The target was the viral A-type inclusion protein from Emticicia.

Target sequence: MKALLYILLAVITFSCANKYAEEAAKLKTETFKLHDEIMPVSMELETYRNKVMKKAETMDSTAKNQALEISKQLDQAYTDMEAWMPKLGDAADMKDGQEKVTALTELKAEGNKLKQKTIDARKKAEDFLK

Starting binder sequence: SPAERRNAWFFFRLAYLIFNAGRTTDPEEKRALIEEAREVIEDFERDAETSPLRPEAEEKIAKAKRALEKVAA

All structures and binding outcomes here are predictions from a modelled interface, not measurements.

The first candidate carried the substitution W9R, which was predicted to be highly beneficial for binding. In the starting design, W9 on the binder's first helix lay against the target's Y78. The arginine instead rested against the target's E46 and formed a salt bridge with it, while the binder's A8 picked up contact with Y78. Arginine carries a positive charge at the end of a long, flexible chain, well suited to reaching a glutamate. The gain plausibly came from adding that charge pair without leaving Y78 unattended. This candidate became the template, the best design so far and the one on which further substitutions were made.

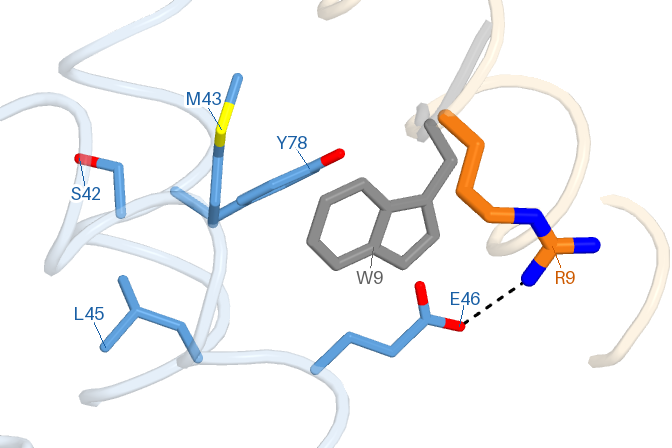
Close-up of W9R, with the old side chain in gray, the new one in orange, and target residues S42, M43, L45, E46 and Y78 in blue. Only one of the repeated predictions is pictured each time, with dashes for its possible hydrogen bonds; the discussion ignores those that don't recur across predictions.

F12I, also on the first helix, rendered the binder far less potent than the template in the prediction. The binder's F12 had nestled among the target's M39, S42, Y78, M81, E82 and M85, whereas the isoleucine variant could not be placed reliably on the target. Isoleucine is hydrophobic too, but it is shorter and branches close to the backbone. It probably could not fill the space that a flat ring occupied among the methionines.

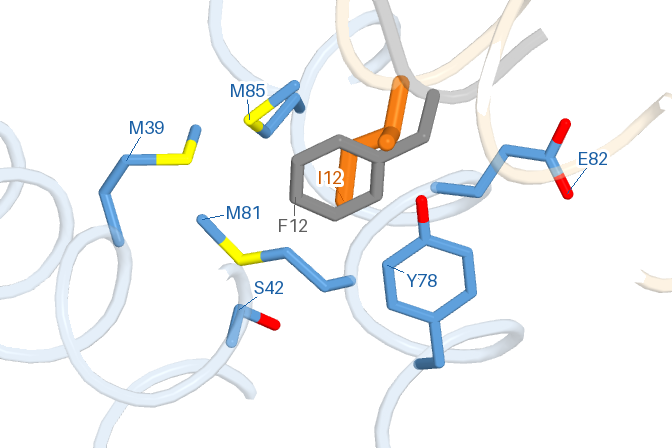
F12I, shown with target residues M39, S42, Y78, M81, E82 and M85.

Next to the template, the Y16L variant was predicted to bind much worse. The binder's Y16, one helical turn beyond F12, had leaned on the target's M39, M43 and M85. With leucine there, no dependable bound arrangement emerged, so there were no new contacts to inspect. Methionine side chains often settle against aromatic rings, and leucine may have lacked the reach and broad face that this patch needed.

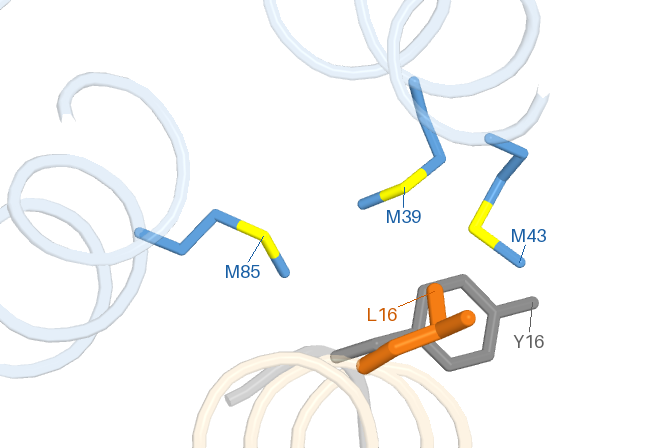
Y16L, shown with target residues M39, M43 and M85.

In the R9M variant, the binder's modelled hold on the target was far weaker. The salt bridge and packing between the binder's R9 and the target's E46 disappeared, and the methionine only grazed the target's Y78. Farther along the helix, the binder's F19 also lost contact with the target's G89. Methionine keeps much of arginine's length and flexibility but has no charge, which suggested that a long side chain alone was not enough here.

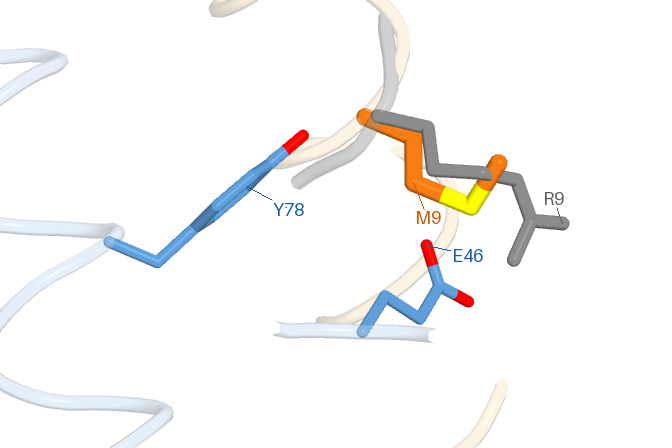
R9M, shown with target residues E46 and Y78.

The computed consequence of F12V was greatly weakened binding. The template's phenylalanine had spanned from the target's M39 and S42 across to Y78, M81, E82 and M85, but valine yielded no trustworthy complex. Valine is smaller than isoleucine and shares its branching near the backbone, a shape that helices tolerate less well. Lost packing was the likely cause, perhaps compounded by a less stable helix.

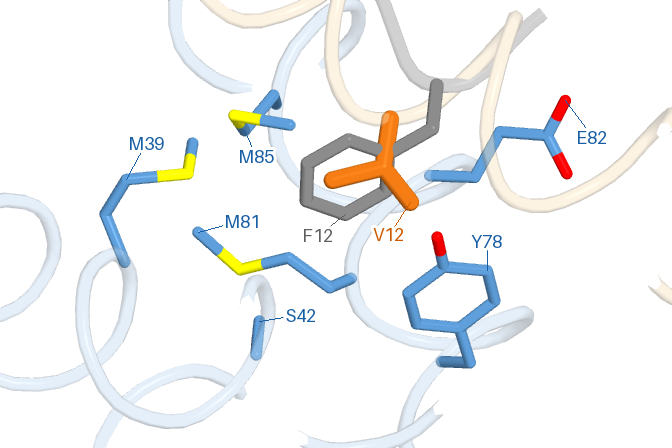
F12V among target residues M39, S42, Y78, M81, E82 and M85.

Made together within the binding region, Y16F and F19W were predicted to strongly disfavor binding. In the template, the binder's Y16 met the target's M39, M43 and M85, while its F19 sat against the target's F32, H35, M85, L88 and G89. The double variant's position on the target was uncertain. Both sites stayed aromatic, but one lost a hydroxyl group and the other gained a bulkier ring system. Either change, or both, could have been responsible.

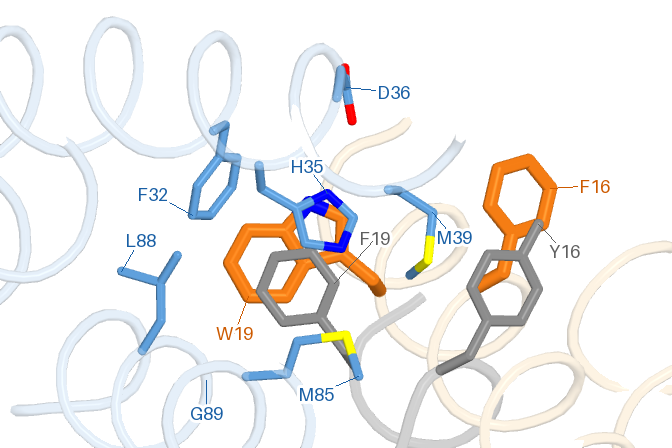
Y16F and F19W, shown with target residues F32, H35, D36, M39, M85, L88 and G89.

For binding to the target, the pair A8L and R23M was predicted to be severely detrimental. On the binder's first helix, A8 had touched the target's Y78, and R23 had lain against the target's F32 while forming a salt bridge with D36. The variant found no convincing placement. Leucine might have crowded a space suited to alanine, and methionine could not supply the charge for D36, but the two effects could not be separated.

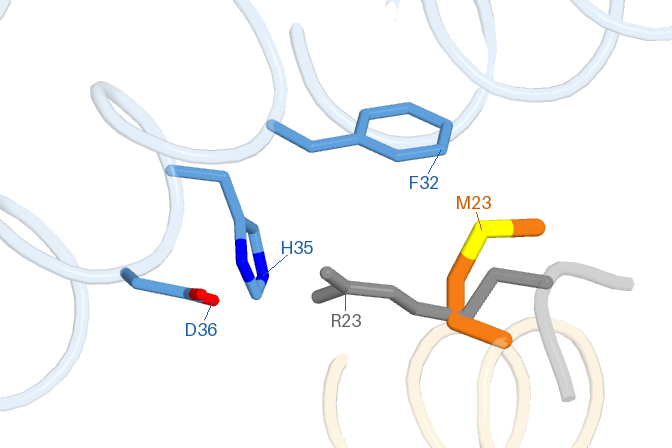
The R23M substitution, shown with target residues F32, H35 and D36.

Relative to the template, F19S left the binder with far lower predicted potency. The ring of the binder's F19 had covered the target's F32, H35, M85, L88 and G89, and with serine the binding mode was unresolved. Because glycine has no side chain, it can leave a hollow on a helix surface for a large neighbor to fill. A small, polar serine would presumably have left this largely nonpolar area uncovered.

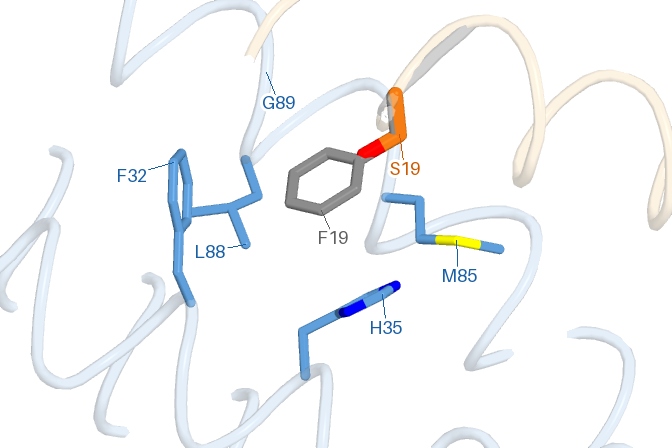
F19S laid onto the template's pose, with target residues F32, H35, M85, L88 and G89.

Compared with the template, the F12W variant bound far worse in the model. Where the binder's F12 had fitted between the target's methionines and Y78, tryptophan gave no reliable docked structure. It preserved aromatic character while adding bulk, so it complemented the smaller isoleucine and valine. Taken together, these candidates suggested that the site selected for size and shape, with little room for a larger ring.

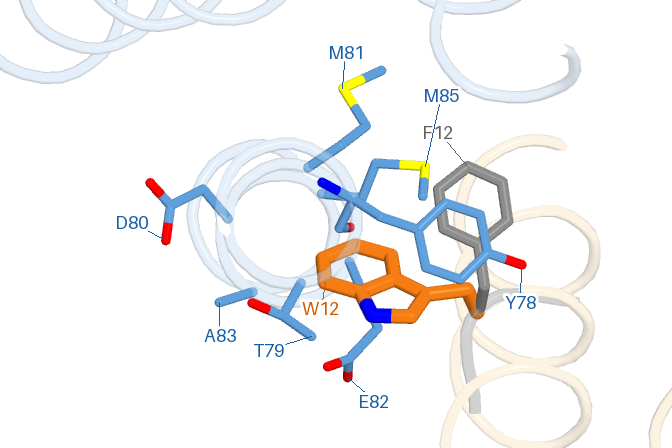
F12W laid onto the template's pose, with target residues including Y78, M81, E82 and M85.

With F19T, the binder's predicted grip on the target was much weaker. The phenylalanine's packing around the target's F32, H35 and L88 gave way to a complex too uncertain to interpret. Threonine has a methyl group that serine lacks, yet it remains small and polar. The similar outcomes of the two pointed to a need for substantial nonpolar surface at binder position 19.

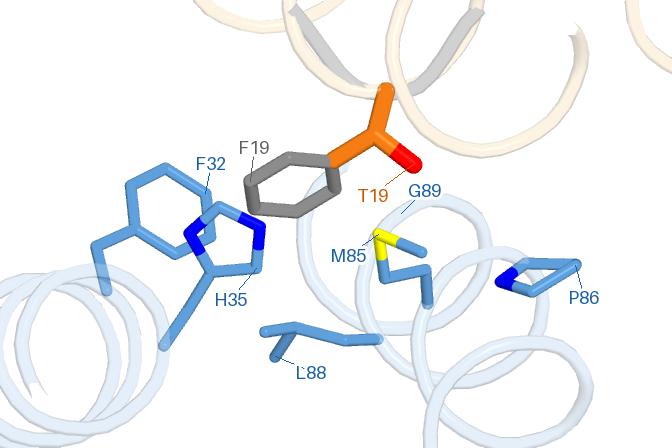
F19T laid onto the template's pose, with target residues F32, H35, M85, P86, L88 and G89.

R9Y resulted in sharply weakened binding in the prediction. It removed the binder arginine that had paired with the target's E46, and no well-defined interface took shape. Tyrosine can donate a hydrogen bond, but it is normally uncharged and cannot replace a salt bridge. Tryptophan, methionine and tyrosine had now all fared far worse than arginine here, supporting the inference that positive charge mattered.

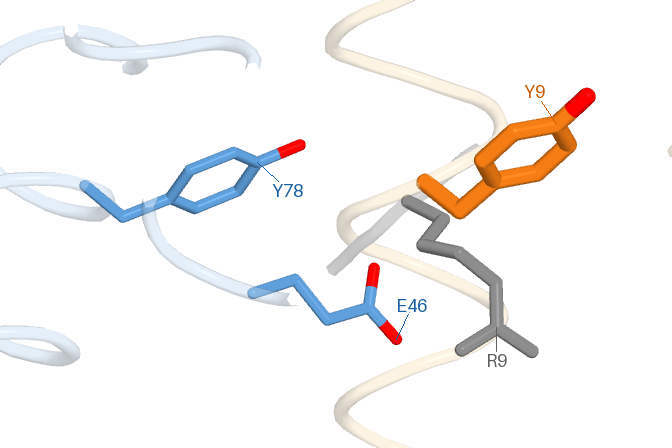
R9Y beside target residues E46 and Y78.

Within the binding region, F12T heavily disfavored modelled binding. The binder's F12 had made broad contact with the target, including M39, M81 and M85, whereas the threonine variant could not be positioned with any certainty. Threonine resembles valine with one methyl group exchanged for a hydroxyl. It probably left the same space unfilled while also bringing a polar group into mostly oily surroundings.

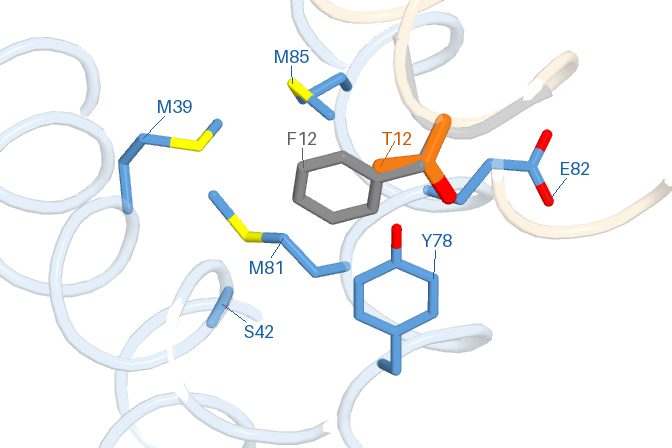
F12T laid onto the template's pose, with target residues M39, S42, Y78, M81, E82 and M85.

The combination of F11A and N20M, both on the first helix, was predicted to be beneficial for binding. The binder's F11 had rested on the target's E82, and the much smaller alanine kept that contact. The binder's N20 had made no consistent contact, and the methionine only brushed the target's H35. These small differences did not clearly explain the gain. Removing an oily ring from beside a charged glutamate may have helped, as may the tendency of alanine and methionine to form helices. Neither substitution could be credited alone, and both joined W9R in the new template.

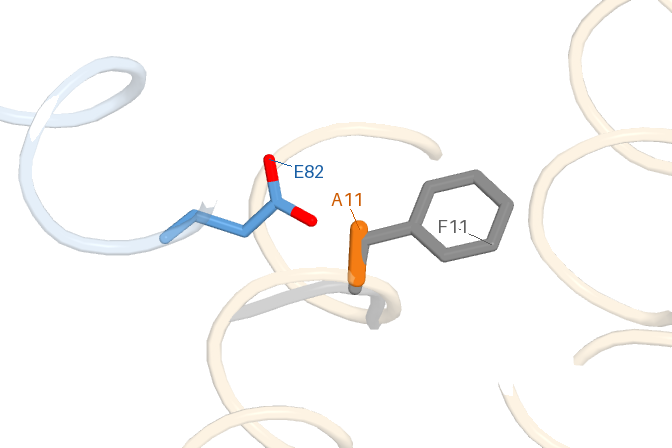
The F11A substitution, shown with target residue E82.

R23Q made the binder less potent in the model than this new template. Like the arginine before it, the binder's Q23 lay against the target's F32, but the salt bridge to the target's D36 was gone. Glutamine is polar yet neutral, so the loss most likely reflected the missing charge pair. The retained packing may have limited the damage, and the template kept R23.

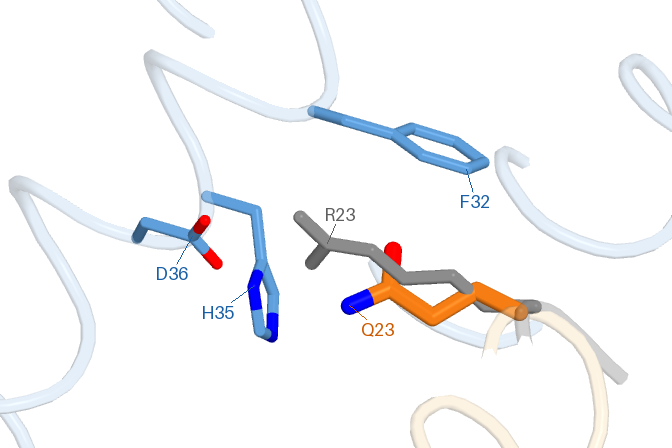
R23Q, shown with target residues F32, H35 and D36.

Set beside the template, the variant with F19W and E69D was expected to bind far worse. The binder's F19 had occupied its site by the target's F32, H35, M85, L88 and G89, while E69, on the binder's third helix, had no lasting contact with the target. The variant produced no credible bound structure. An oversized ring at position 19 was the likelier cause, since both candidates containing F19W fared badly. It was never tested alone, however, and aspartate could also have unsettled the third helix.

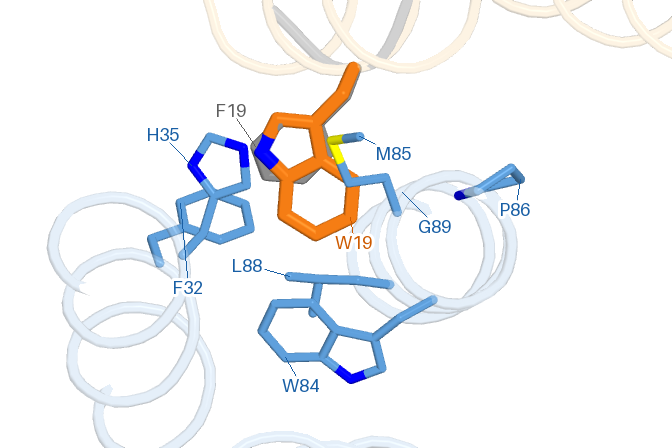
F19W laid onto the template's pose, with target residues F32, H35, W84, M85, P86, L88 and G89.

In the Y16K variant, the binder's computed hold on the target was far weaker. In this template, the binder's Y16 contacted the target's H35, M39 and M85. Lysine still reached M39 and M85 but no longer met H35. Touching the same residues need not mean packing equally well, and a thin, flexible chain with a charged tip was probably a poor substitute for a ring. That reading also fitted the result with leucine.

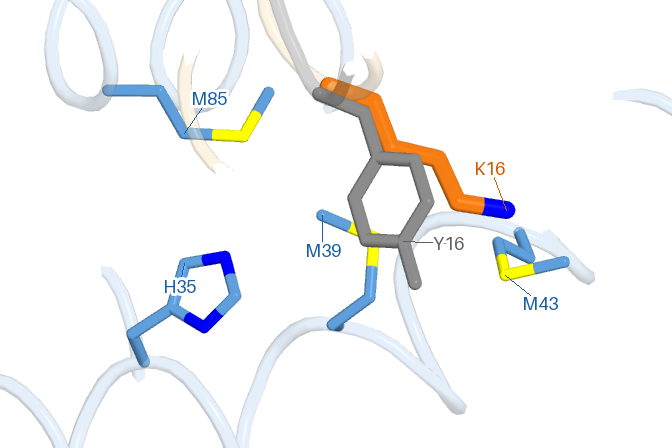
Y16K, shown with target residues H35, M39, M43 and M85.

The best design overall carried W9R, F11A and N20M. Its interface was modelled with confidence, and it was predicted to bind far better than the starting design.

Final binder sequence: SPAERRNARFAFRLAYLIFMAGRTTDPEEKRALIEEAREVIEDFERDAETSPLRPEAEEKIAKAKRALEKVAA

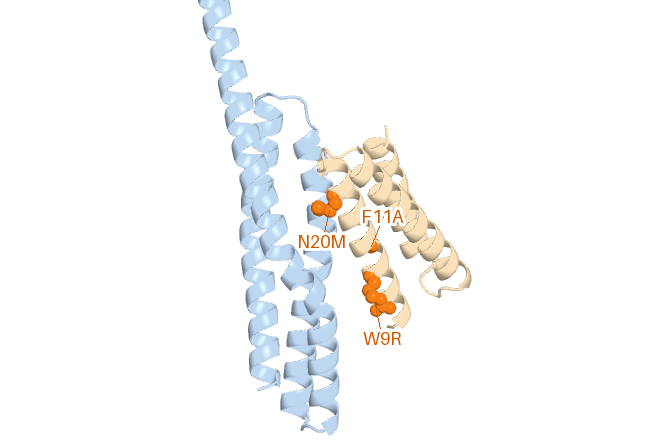
The whole final complex, with the target in pale blue, the binder in pale orange, and the side chains that differ from the start as orange spheres.

Against this target, the predictions favored a binder helix presenting an aromatic row with positive charges at either end. The binder's F12 sat among the target's M39, Y78, M81 and M85, its Y16 lay on H35, M39 and M85, and its F19 covered the patch around F32 and L88. Flanking that row, arginines at binder positions 9 and 23 paired with the target's E46 and D36, respectively. Alanine at binder position 11 and methionine at 20 were favored as a pair. The binder's third helix added salt bridges from K60 to the target's E82 and from K70 to its D90, although no substitution tested their worth.

The predictions argued against replacing any of the three rings with a nonaromatic side chain, enlarging F12 or probably F19 to tryptophan, or removing the charge at position 9 or 23. They favored keeping phenylalanine at 12 and 19, tyrosine at 16, and an arginine on each side within reach of the target's acidic residues.